The target is the tRNA threonylcarbamoyladenosine biosynthesis protein TsaE from Desulfonatronospira.

Target sequence: MVDLSFVKPLFLPDEEATLELGRKLGLFFTSRGFFPAVFFCGELGTGKTTMIRGIVSALPGGDEAEVSSPSFNLANIYPTRPETLHVDLYRLQGLEPDQDVEELLAGQERLILLEWGDFLPESQRPRDRVDISLKFCNGSREALITLSGEGEKLRSSSICG

Starting minibinder sequence: QTRRLGLKFDPEHQDKYEEIEEMFDDVKERLERGEDSEELREDLAELAEKLQEFIDEVKNEKQRDFLRRYLALVRRQ

Backbone model:
């Protein structure tokens, strides 16, 4: 069970663990009927895309999605319900988002998953969000997960889906 | 179906861009699943060389800066 209020990292011994944590997050979001933006921070290879694959696979329509990193592309859009917008912001390092990026992120009724989310200026980050920091740990990975904004109010109401 | 929104290069550079994108996606996937091999290190070095060659060919400074950012990312692996 994912504890979105925890203060210590989650240990991810292998790729399957990363994928399963993603799956649990997707199920959690679905059970709550609440789809906050998810901001991923971490170096290349720490598992950002793998966890996104897990999240998407657990959503209605996820079996029709071909999840891969947008990398050199700005975004991938998956046919989940709600529709998932998968963005890679590495290209924006040190740059202001242009109008296309702003319009894409301003869209409504999409689950937004951002790789390199810390490159988005704080003033443009949605209030209701999950921040996932991934790092290497002795050949494995660790994830630190926090919930911000209105999403924090749902933590104490714990409703089984 | 999955839809993609991205940066477009001039037709003369599109094949090279797609080759590099494929190489980058490959090394990223291998890194994410925990591969730690000499073959991966060799492929990262080859990718870095291909990125540098492409940077030297591209004249648009915005596109050059884009490629330089990914070269730096690859090199620190």
């Amino acid at each position: 069970m994912v504890d979105l209020s925890f203060v210590k990292p989650l240990f991810l011994p292998d790729e399957e663990a990363t994928l399963e944590l993603g799956r649990k997050l997707g199920l959690f979001f679905t059970s709550r009927g609440f789809f906050p933006a998810v901001f991923f921070c971490g170096e290349l290879g720490t598992g950002k895309t793998t966890m996104i694959r897990g999240i998407v696979s657990a959503l209605p329509g996820g079996d029709e999605a071909e999840v891969s990193s947008p990398s050199f592309n700005l975004a991938n859009i998956y046919p989940t319900r709600p529709e998932t917008l998968h963005v890679d912001l590495y290209r924006l390092q040190g740059l202001e988002p242009d109008q296309d990026v702003e319009e894409l992120l301003a869209g409504q009724e999409r689950l937004i998953l951002l790789e390199w989310g810390d490159f988005l200026p704080e003033s443009q980050r949605p209030r209701d969000r999950v921040d996932i920091s991934l790092k290497f740990c002795n050949g494995s990975r660790e994830a630190l997960i926090t919930l911000s904004g209105e999403g924090e109010k749902l933590r104490s109401s714990s409703i089984c889906g | 179906q999955t839809r993609r929104l991205g940066l477009k290069f001039d037709p003369e550079h599109q094949d090279k861009y797609e080759e590099i994108e494929e190489m980058f996606d490959d090394v990223k996937e291998r890194l994410e699943r925990g591969e730690d091999s000499e073959e991966l290190r060799e492929d990262l070095a080859e990718l870095a060389e291909k990125l540098q060659e492409f940077i030297d060919e591209v004249k648009n400074e915005k596109q050059r800066d884009f490629l330089r950012r990914y070269l730096a990312l690859v090199r620190r692996q």

All structures and binding outcomes here are computed predictions, not measurements.

## Design 1: R33A+L73Y

Binder Arg33 rests against target Glu15, and binder Leu73 against target Leu44, Tyr90 and Trp116. Is R33A+L73Y better, worse or the same for binding?

Worse, by prediction, so the starting binder remains the parent sequence. No reliable pose emerges. Tyrosine may crowd the hydrophobic patch, but either substitution could be responsible.

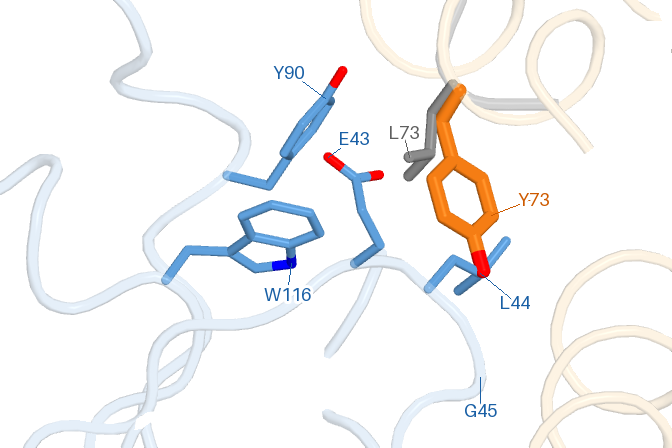
L73Y overlaid on the earlier pose near target Leu44, Tyr90 and Trp116, with the old side chain gray, the new orange and target residues blue. These views use one predicted model apiece and draw its polar contacts as dashes; the text counts only contacts that most of the models share.

## Design 2: R3Y+L5Y

The binder's strand pairs with the target backbone, Arg3 with target Ile77 and Leu5 with target Leu74 and Ala75. Should R3Y+L5Y bind worse than the parent sequence?

Yes, it is predicted to, and its placement is uncertain. Bulky rings may disturb the pairing, and tyrosine cannot keep Arg3's salt bridge to target Glu83.

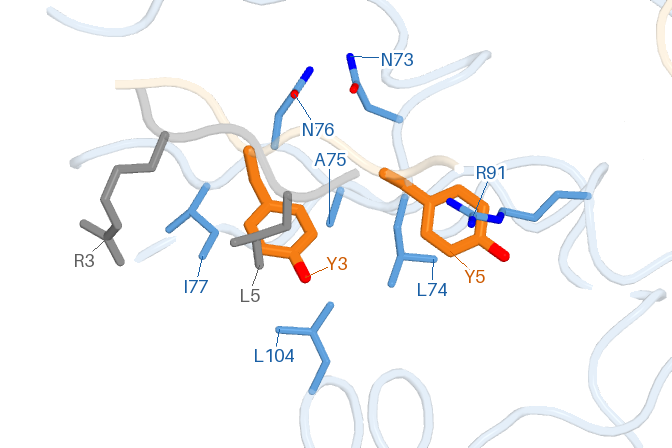
R3Y+L5Y overlaid on the earlier pose, beside target Leu74, Ala75 and Ile77.

## Design 3: R3Y+R33T

Say we put R3Y+R33T into the binder, replacing the arginines that touch target Ile77, Glu83 and Glu15. Gain, loss or no real change?

A large predicted loss, with no dependable pose. Removing positive charge near target glutamates may contribute, though neither substitution is tested alone.

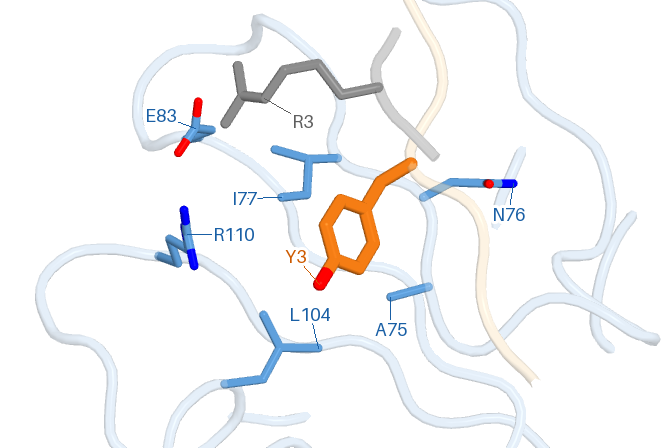
R3Y overlaid on the earlier pose, near target Ile77 and Glu83.

## Design 4: E32D

Glu32, in the binder's first helix, lies against target Gly45 and Gly47 and hydrogen bonds to Thr49 and Thr50. Does E32D improve binding?

Yes, an improvement is predicted, and this becomes the parent sequence. Asp32 bonds to the backbone of target Gly47 and still holds Thr50. Backbone amides in glycine-rich loops often cradle anions, and the shorter side chain probably seats its carboxylate better.

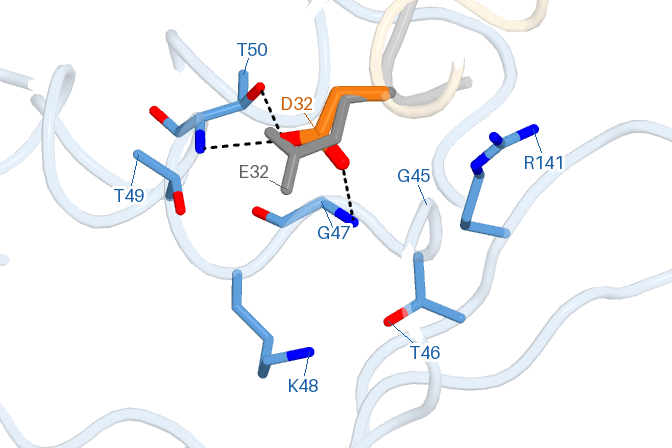
E32D beside target Gly45, Gly47, Thr49 and Thr50.

## Design 5: E21H

Binder Glu21, in the same helix, hydrogen bonds to target Asn73. Is E21H better, worse or the same?

About the same in the model, so it is not kept. His21 bonds to the backbone of target Pro70 and leans on Phe72, apparently an even trade.

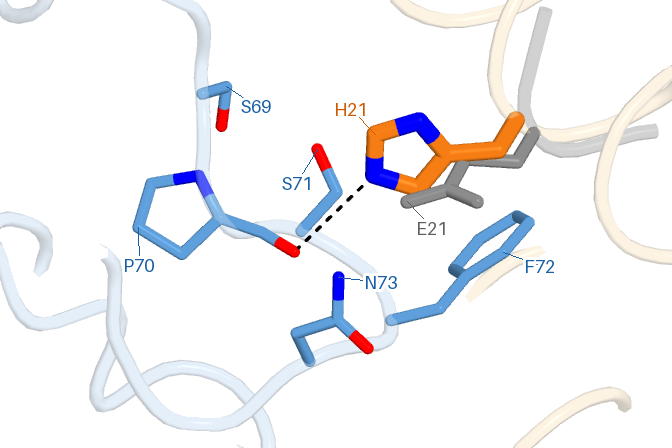
E21H near target Pro70, Phe72 and Asn73.

## Design 6: A72D

Ala72, in the binder's third helix, makes no lasting target contact. Should A72D bind worse?

No, predicted binding is about the same, and the parent sequence stays. Asp72 also lacks a steady partner, which probably explains the tolerance.

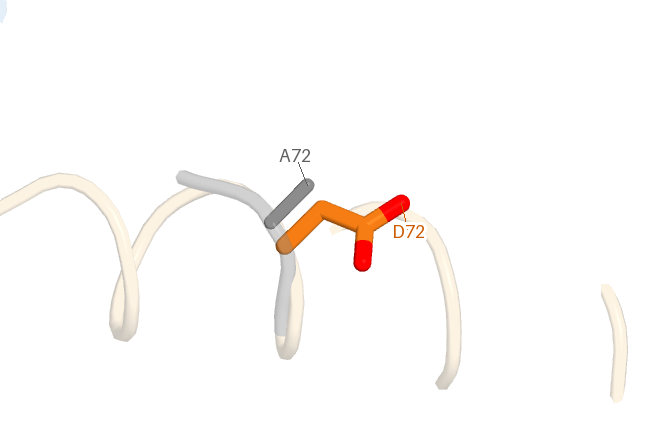
A72D, with no target residue near enough to draw.

## Design 7: E21D

Say E21D shortens the binder side chain that bonds to target Asn73. Gain, loss or no real change?

A large computed loss, with no trustworthy pose. Histidine gives up that bond harmlessly, so its loss is an insufficient explanation. Aspartate may misplace the charge or weaken the helix.

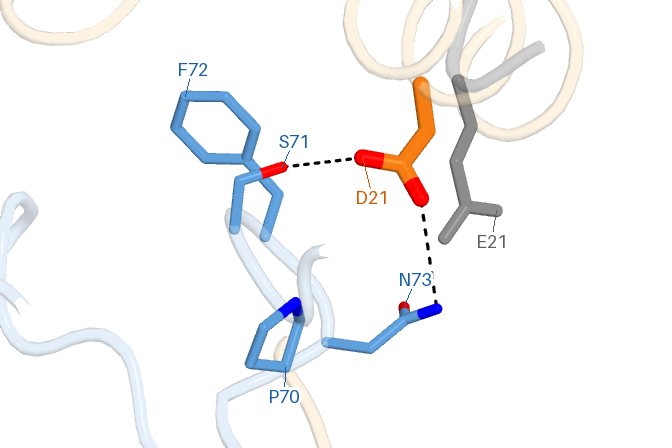
E21D near target Ser71, Phe72 and Asn73.

## Design 8: F24L

Phe24, in the binder's first helix, covers target Ser71 and Phe72. Is F24L an improvement?

No, modelled binding is neither better nor worse, and Phe24 stays. Leucine still touches target Phe72, suggesting that a ring is not essential here.

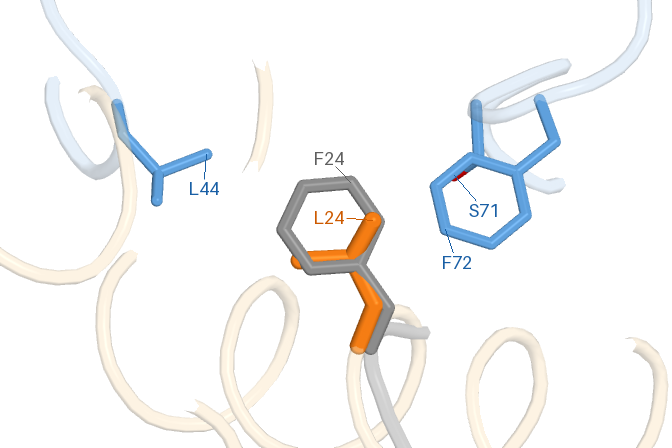
F24L beside target Leu44, Ser71 and Phe72.

## Design 9: F24Y+R33K

Binder Phe24 meets target Ser71 and Phe72, while binder Arg33 meets target Glu15. Is F24Y+R33K better, worse or the same?

Worse, as predicted by the model. Lys33 keeps its neighbor, but Tyr24 trades target Phe72 for Leu44, and binder Asp32 loses target Gly47. The added hydroxyl may nudge the helix, though the lysine could also matter.

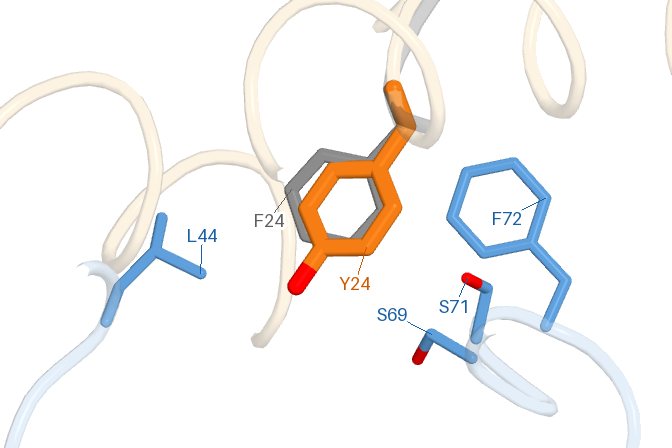
F24Y among target Leu44, Ser71 and Phe72.

## Design 10: L5I+V74I

Binder strand residue Leu5 touches target Ala75, Ile77 and Leu104, while Val74 in the binder's third helix has no steady contact. Should L5I+V74I bind worse?

No, it is expected to bind better, and both substitutions carry forward. Ile5 keeps the backbone pairing and sits against target Leu74 and Ile77, while binder Ile74 grazes target Leu44. Beta-branched isoleucine suits strands, which may help, but the credit cannot be divided.

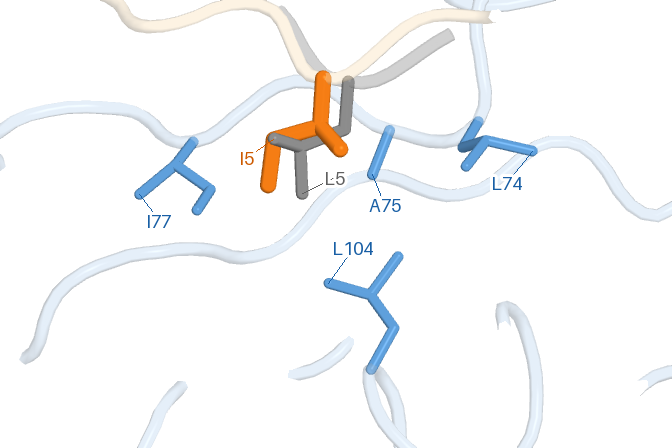
L5I beside target Leu74, Ala75, Ile77 and Leu104.

## Design 11: I20A+D25N+K28E

In the binder's first helix, Ile20 touches target Phe72 and Asp25 brushes target Ser68 and Ser69. Binder Lys28 contacts target Leu44, Ser69, Ser71 and Glu115. Would I20A+D25N+K28E bring a gain, a loss or no real change?

No real change is predicted, and none is kept. Ala20 still meets target Phe72, Asn25 bonds to target Ser71, and Glu28 to target Thr49 and Ser69. These bonds may offset turning the salt bridge with Glu115 into a repulsion.

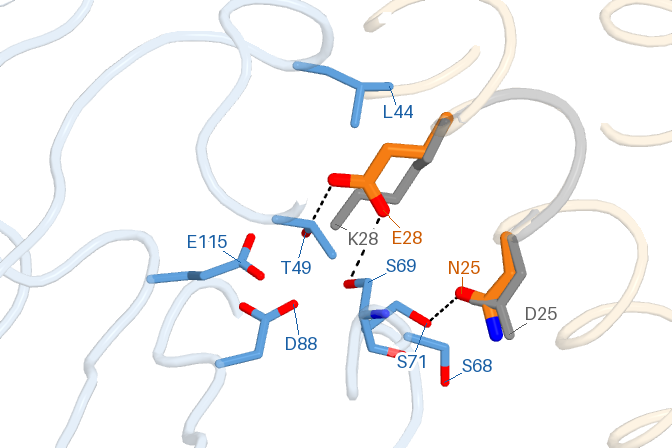
D25N+K28E near target Thr49, Ser69, Ser71 and Glu115.

## Design 12: L31E

Binder Leu31, late in the first helix, rests on target Leu44, and its backbone bonds to target Arg141. Does L31E improve binding?

No, it is a large predicted regression, without a reliable pose. Burying a charge against leucine is the likely cost.

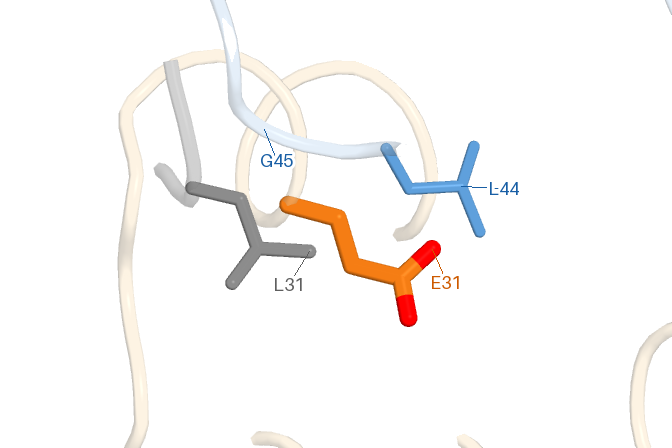
L31E beside target Leu44 and Gly45.

## Design 13: R4L+L51M

Binder strand residue Arg4 hydrogen bonds to target Ser68, and Leu51 in the binder's second helix skims target Phe72. Is R4L+L51M better, worse or the same?

Worse, in the model. Leu4 lies against target Asn73, while Met51 remains marginal. Binder Thr2 loses its contacts and Arg3 its backbone pairing, suggesting that the strand's end loosens.

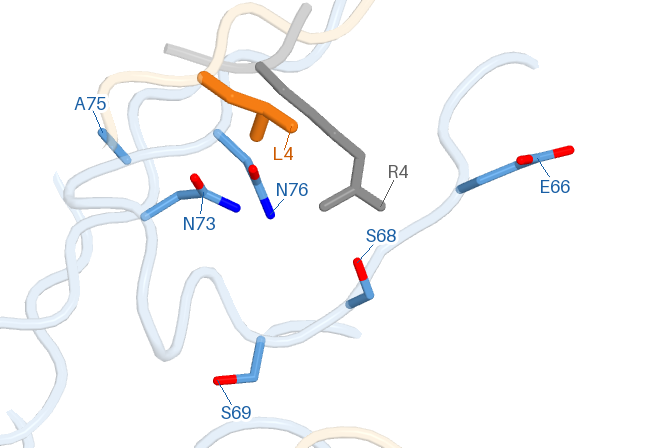
R4L near target Ser68, Asn73 and Asn76.

## Design 14: Q1L+F66Y+L73E

The binder's terminal Gln1 hardly reaches target Ile77 and Pro79. In its third helix, Phe66 contacts target Phe72 and Arg91, and Leu73 contacts target Leu44, Tyr90 and Trp116. Should Q1L+F66Y+L73E bind worse?

Yes, far worse by prediction, with no convincing pose. Placing glutamate in the hydrophobic patch is a plausible cause, though it is not isolated.

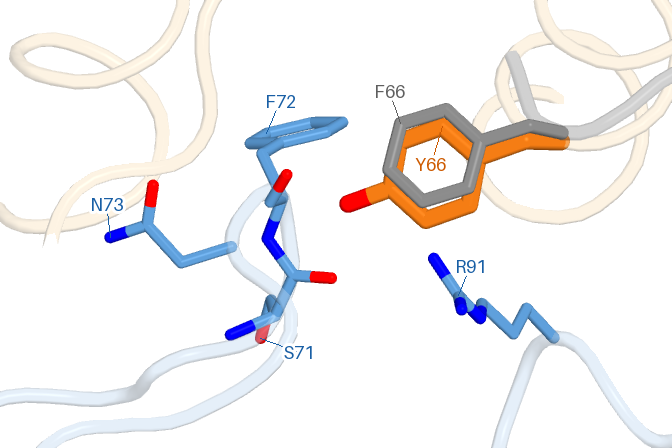
F66Y overlaid on the earlier pose, near target Phe72 and Arg91.

## Design 15: R3Y+I5W

Say R3Y+I5W replaces the binder strand residues paired with target Ile77, Leu74 and Ala75. Gain, loss or no real change?

A predicted loss. Binder Tyr3 now pairs with target Ala75 and binder Gln1 with target Ile77, while Trp5 reaches target Asp100 and Leu104. The large rings seem to shift the strand's register, costing the salt bridge to target Glu83.

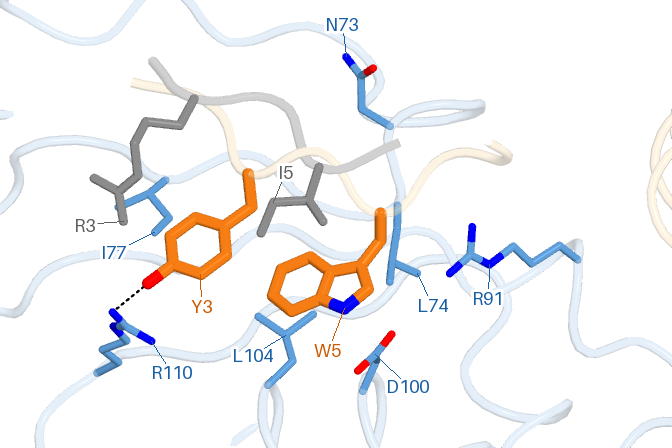
R3Y+I5W near target Leu74, Ile77 and Leu104, with the old binder overlaid on the new pose.

## Design 16: I20A+A72D

Binder Ile20 touches target Phe72, while binder Ala72 has no steady partner. Is I20A+A72D an improvement?

No, computed binding is about level, and the parent sequence stays. Alanine still reaches target Phe72, so bulk at binder position 20 appears dispensable.

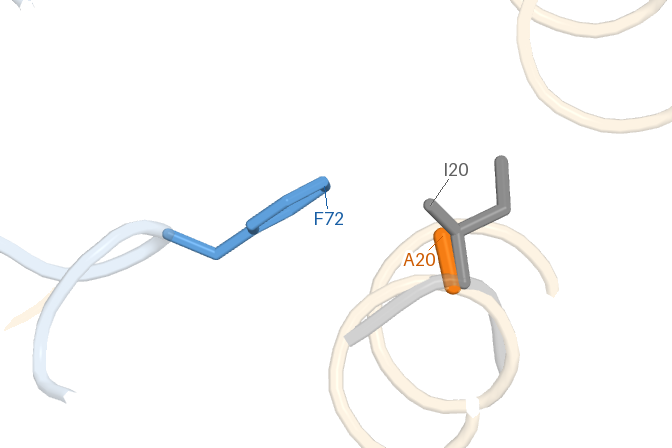
I20A beside target Phe72.

## Design 17: R3I+I5L+D32E

Binder Arg3 and Ile5 pair with the target strand, and binder Asp32 grips target Gly47 and Thr50. Is R3I+I5L+D32E better, worse or the same?

Far worse, by prediction. The pose moves: Ile3 lacks the pairing and salt bridge, Leu5 pairs with target Asn73, and Glu32 loses the bond to target Gly47. Removing Arg3 while reversing earlier substitutions probably compounds the damage.

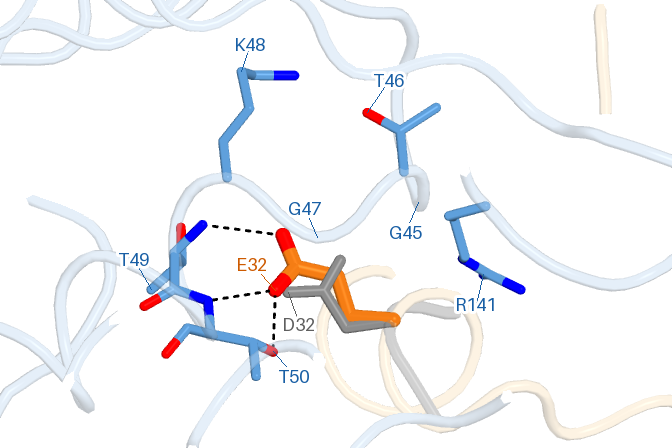
D32E beside target Gly47, Thr49 and Thr50.

## Design 18: Y70R

Tyr70, in the binder's third helix, bonds to the backbone of target Ser71 and lies against Phe72 and Tyr90. Should Y70R bind worse?

No, about the same is expected, and Tyr70 stays. Arginine keeps those contacts and adds a salt bridge to target Asp88, perhaps offset by hydrogen bonds lost along the binder's first helix.

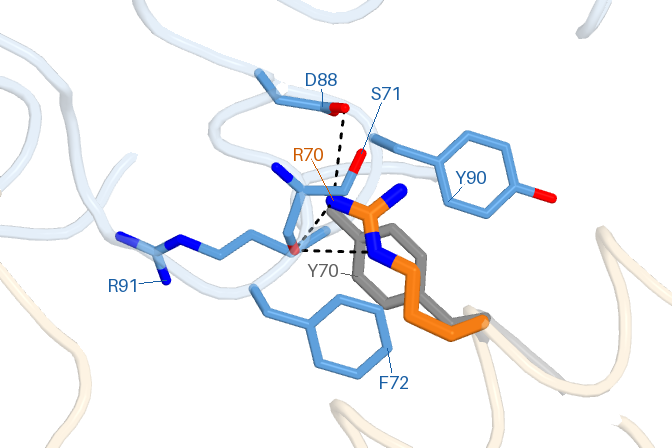
Y70R among target Ser71, Phe72, Asp88 and Tyr90.

## Design 19: E21H+D25N+K28I

Binder Glu21 bonds to target Asn73, Asp25 brushes target Ser68 and Ser69, and Lys28 contacts target Leu44, Ser69, Ser71 and Glu115. Say we introduce E21H+D25N+K28I. Gain, loss or no real change?

A predicted gain, and all are kept. His21 bonds to target Ser71, Asn25 bonds to the backbone of target Ser69, and Ile28 rests on target Leu44. Neutral hydrogen bonding and hydrophobic packing may outweigh the lost salt bridge. E21H alone makes little difference in design 5, pointing to the other substitutions or the combination.

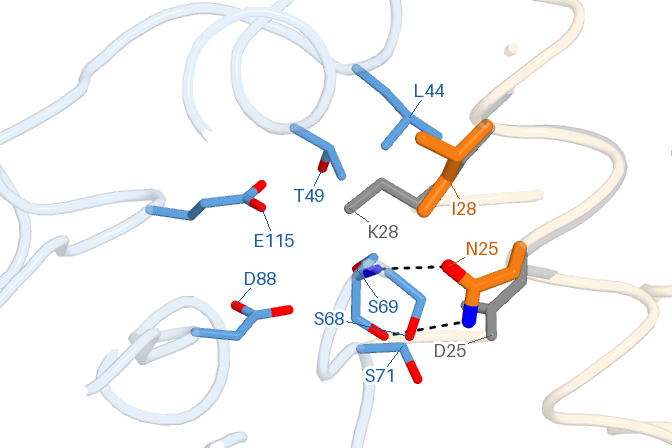
D25N+K28I near target Leu44, Ser69 and Ser71.

## What does this target want from a binder?

The best design carries L5I+E21H+D25N+K28I+E32D+V74I and is predicted to bind far better than the start, with a confidently modelled interface.

Final sequence: QTRRIGLKFDPEHQDKYEEIHEMFNDVIERLDRGEDSEELREDLAELAEKLQEFIDEVKNEKQRDFLRRYLALIRRQ

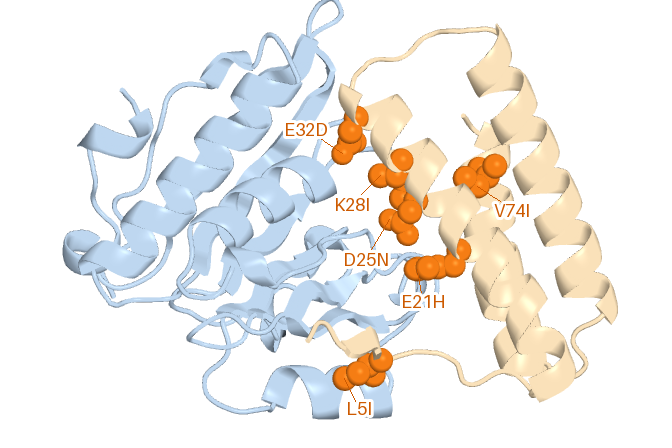
The final complex, with the target pale blue, the binder pale orange and side chains changed from the start as orange spheres.

The predictions favor a binder strand paired with target Leu74 to Ile77, with arginines at positions 3 and 4 and isoleucine at 5. They also favor a short acid at binder position 32, facing target Gly47 and Thr50, and neutral polar side chains at 21 and 25, facing target Ser71 and Ser69.

Hydrophobic binder residues at 28, 31 and 73 cover target Leu44, while binder Tyr70 meets target Phe72 and Tyr90. The binder tolerates Ala20, Leu24, Arg70 and Asp72.

The predictions argue against Asp21 and Glu31 in the binder. Less certainly, since these come in combinations, they disfavor large rings at 3 and 5, tyrosine at 24, and replacing Arg33 or Leu73.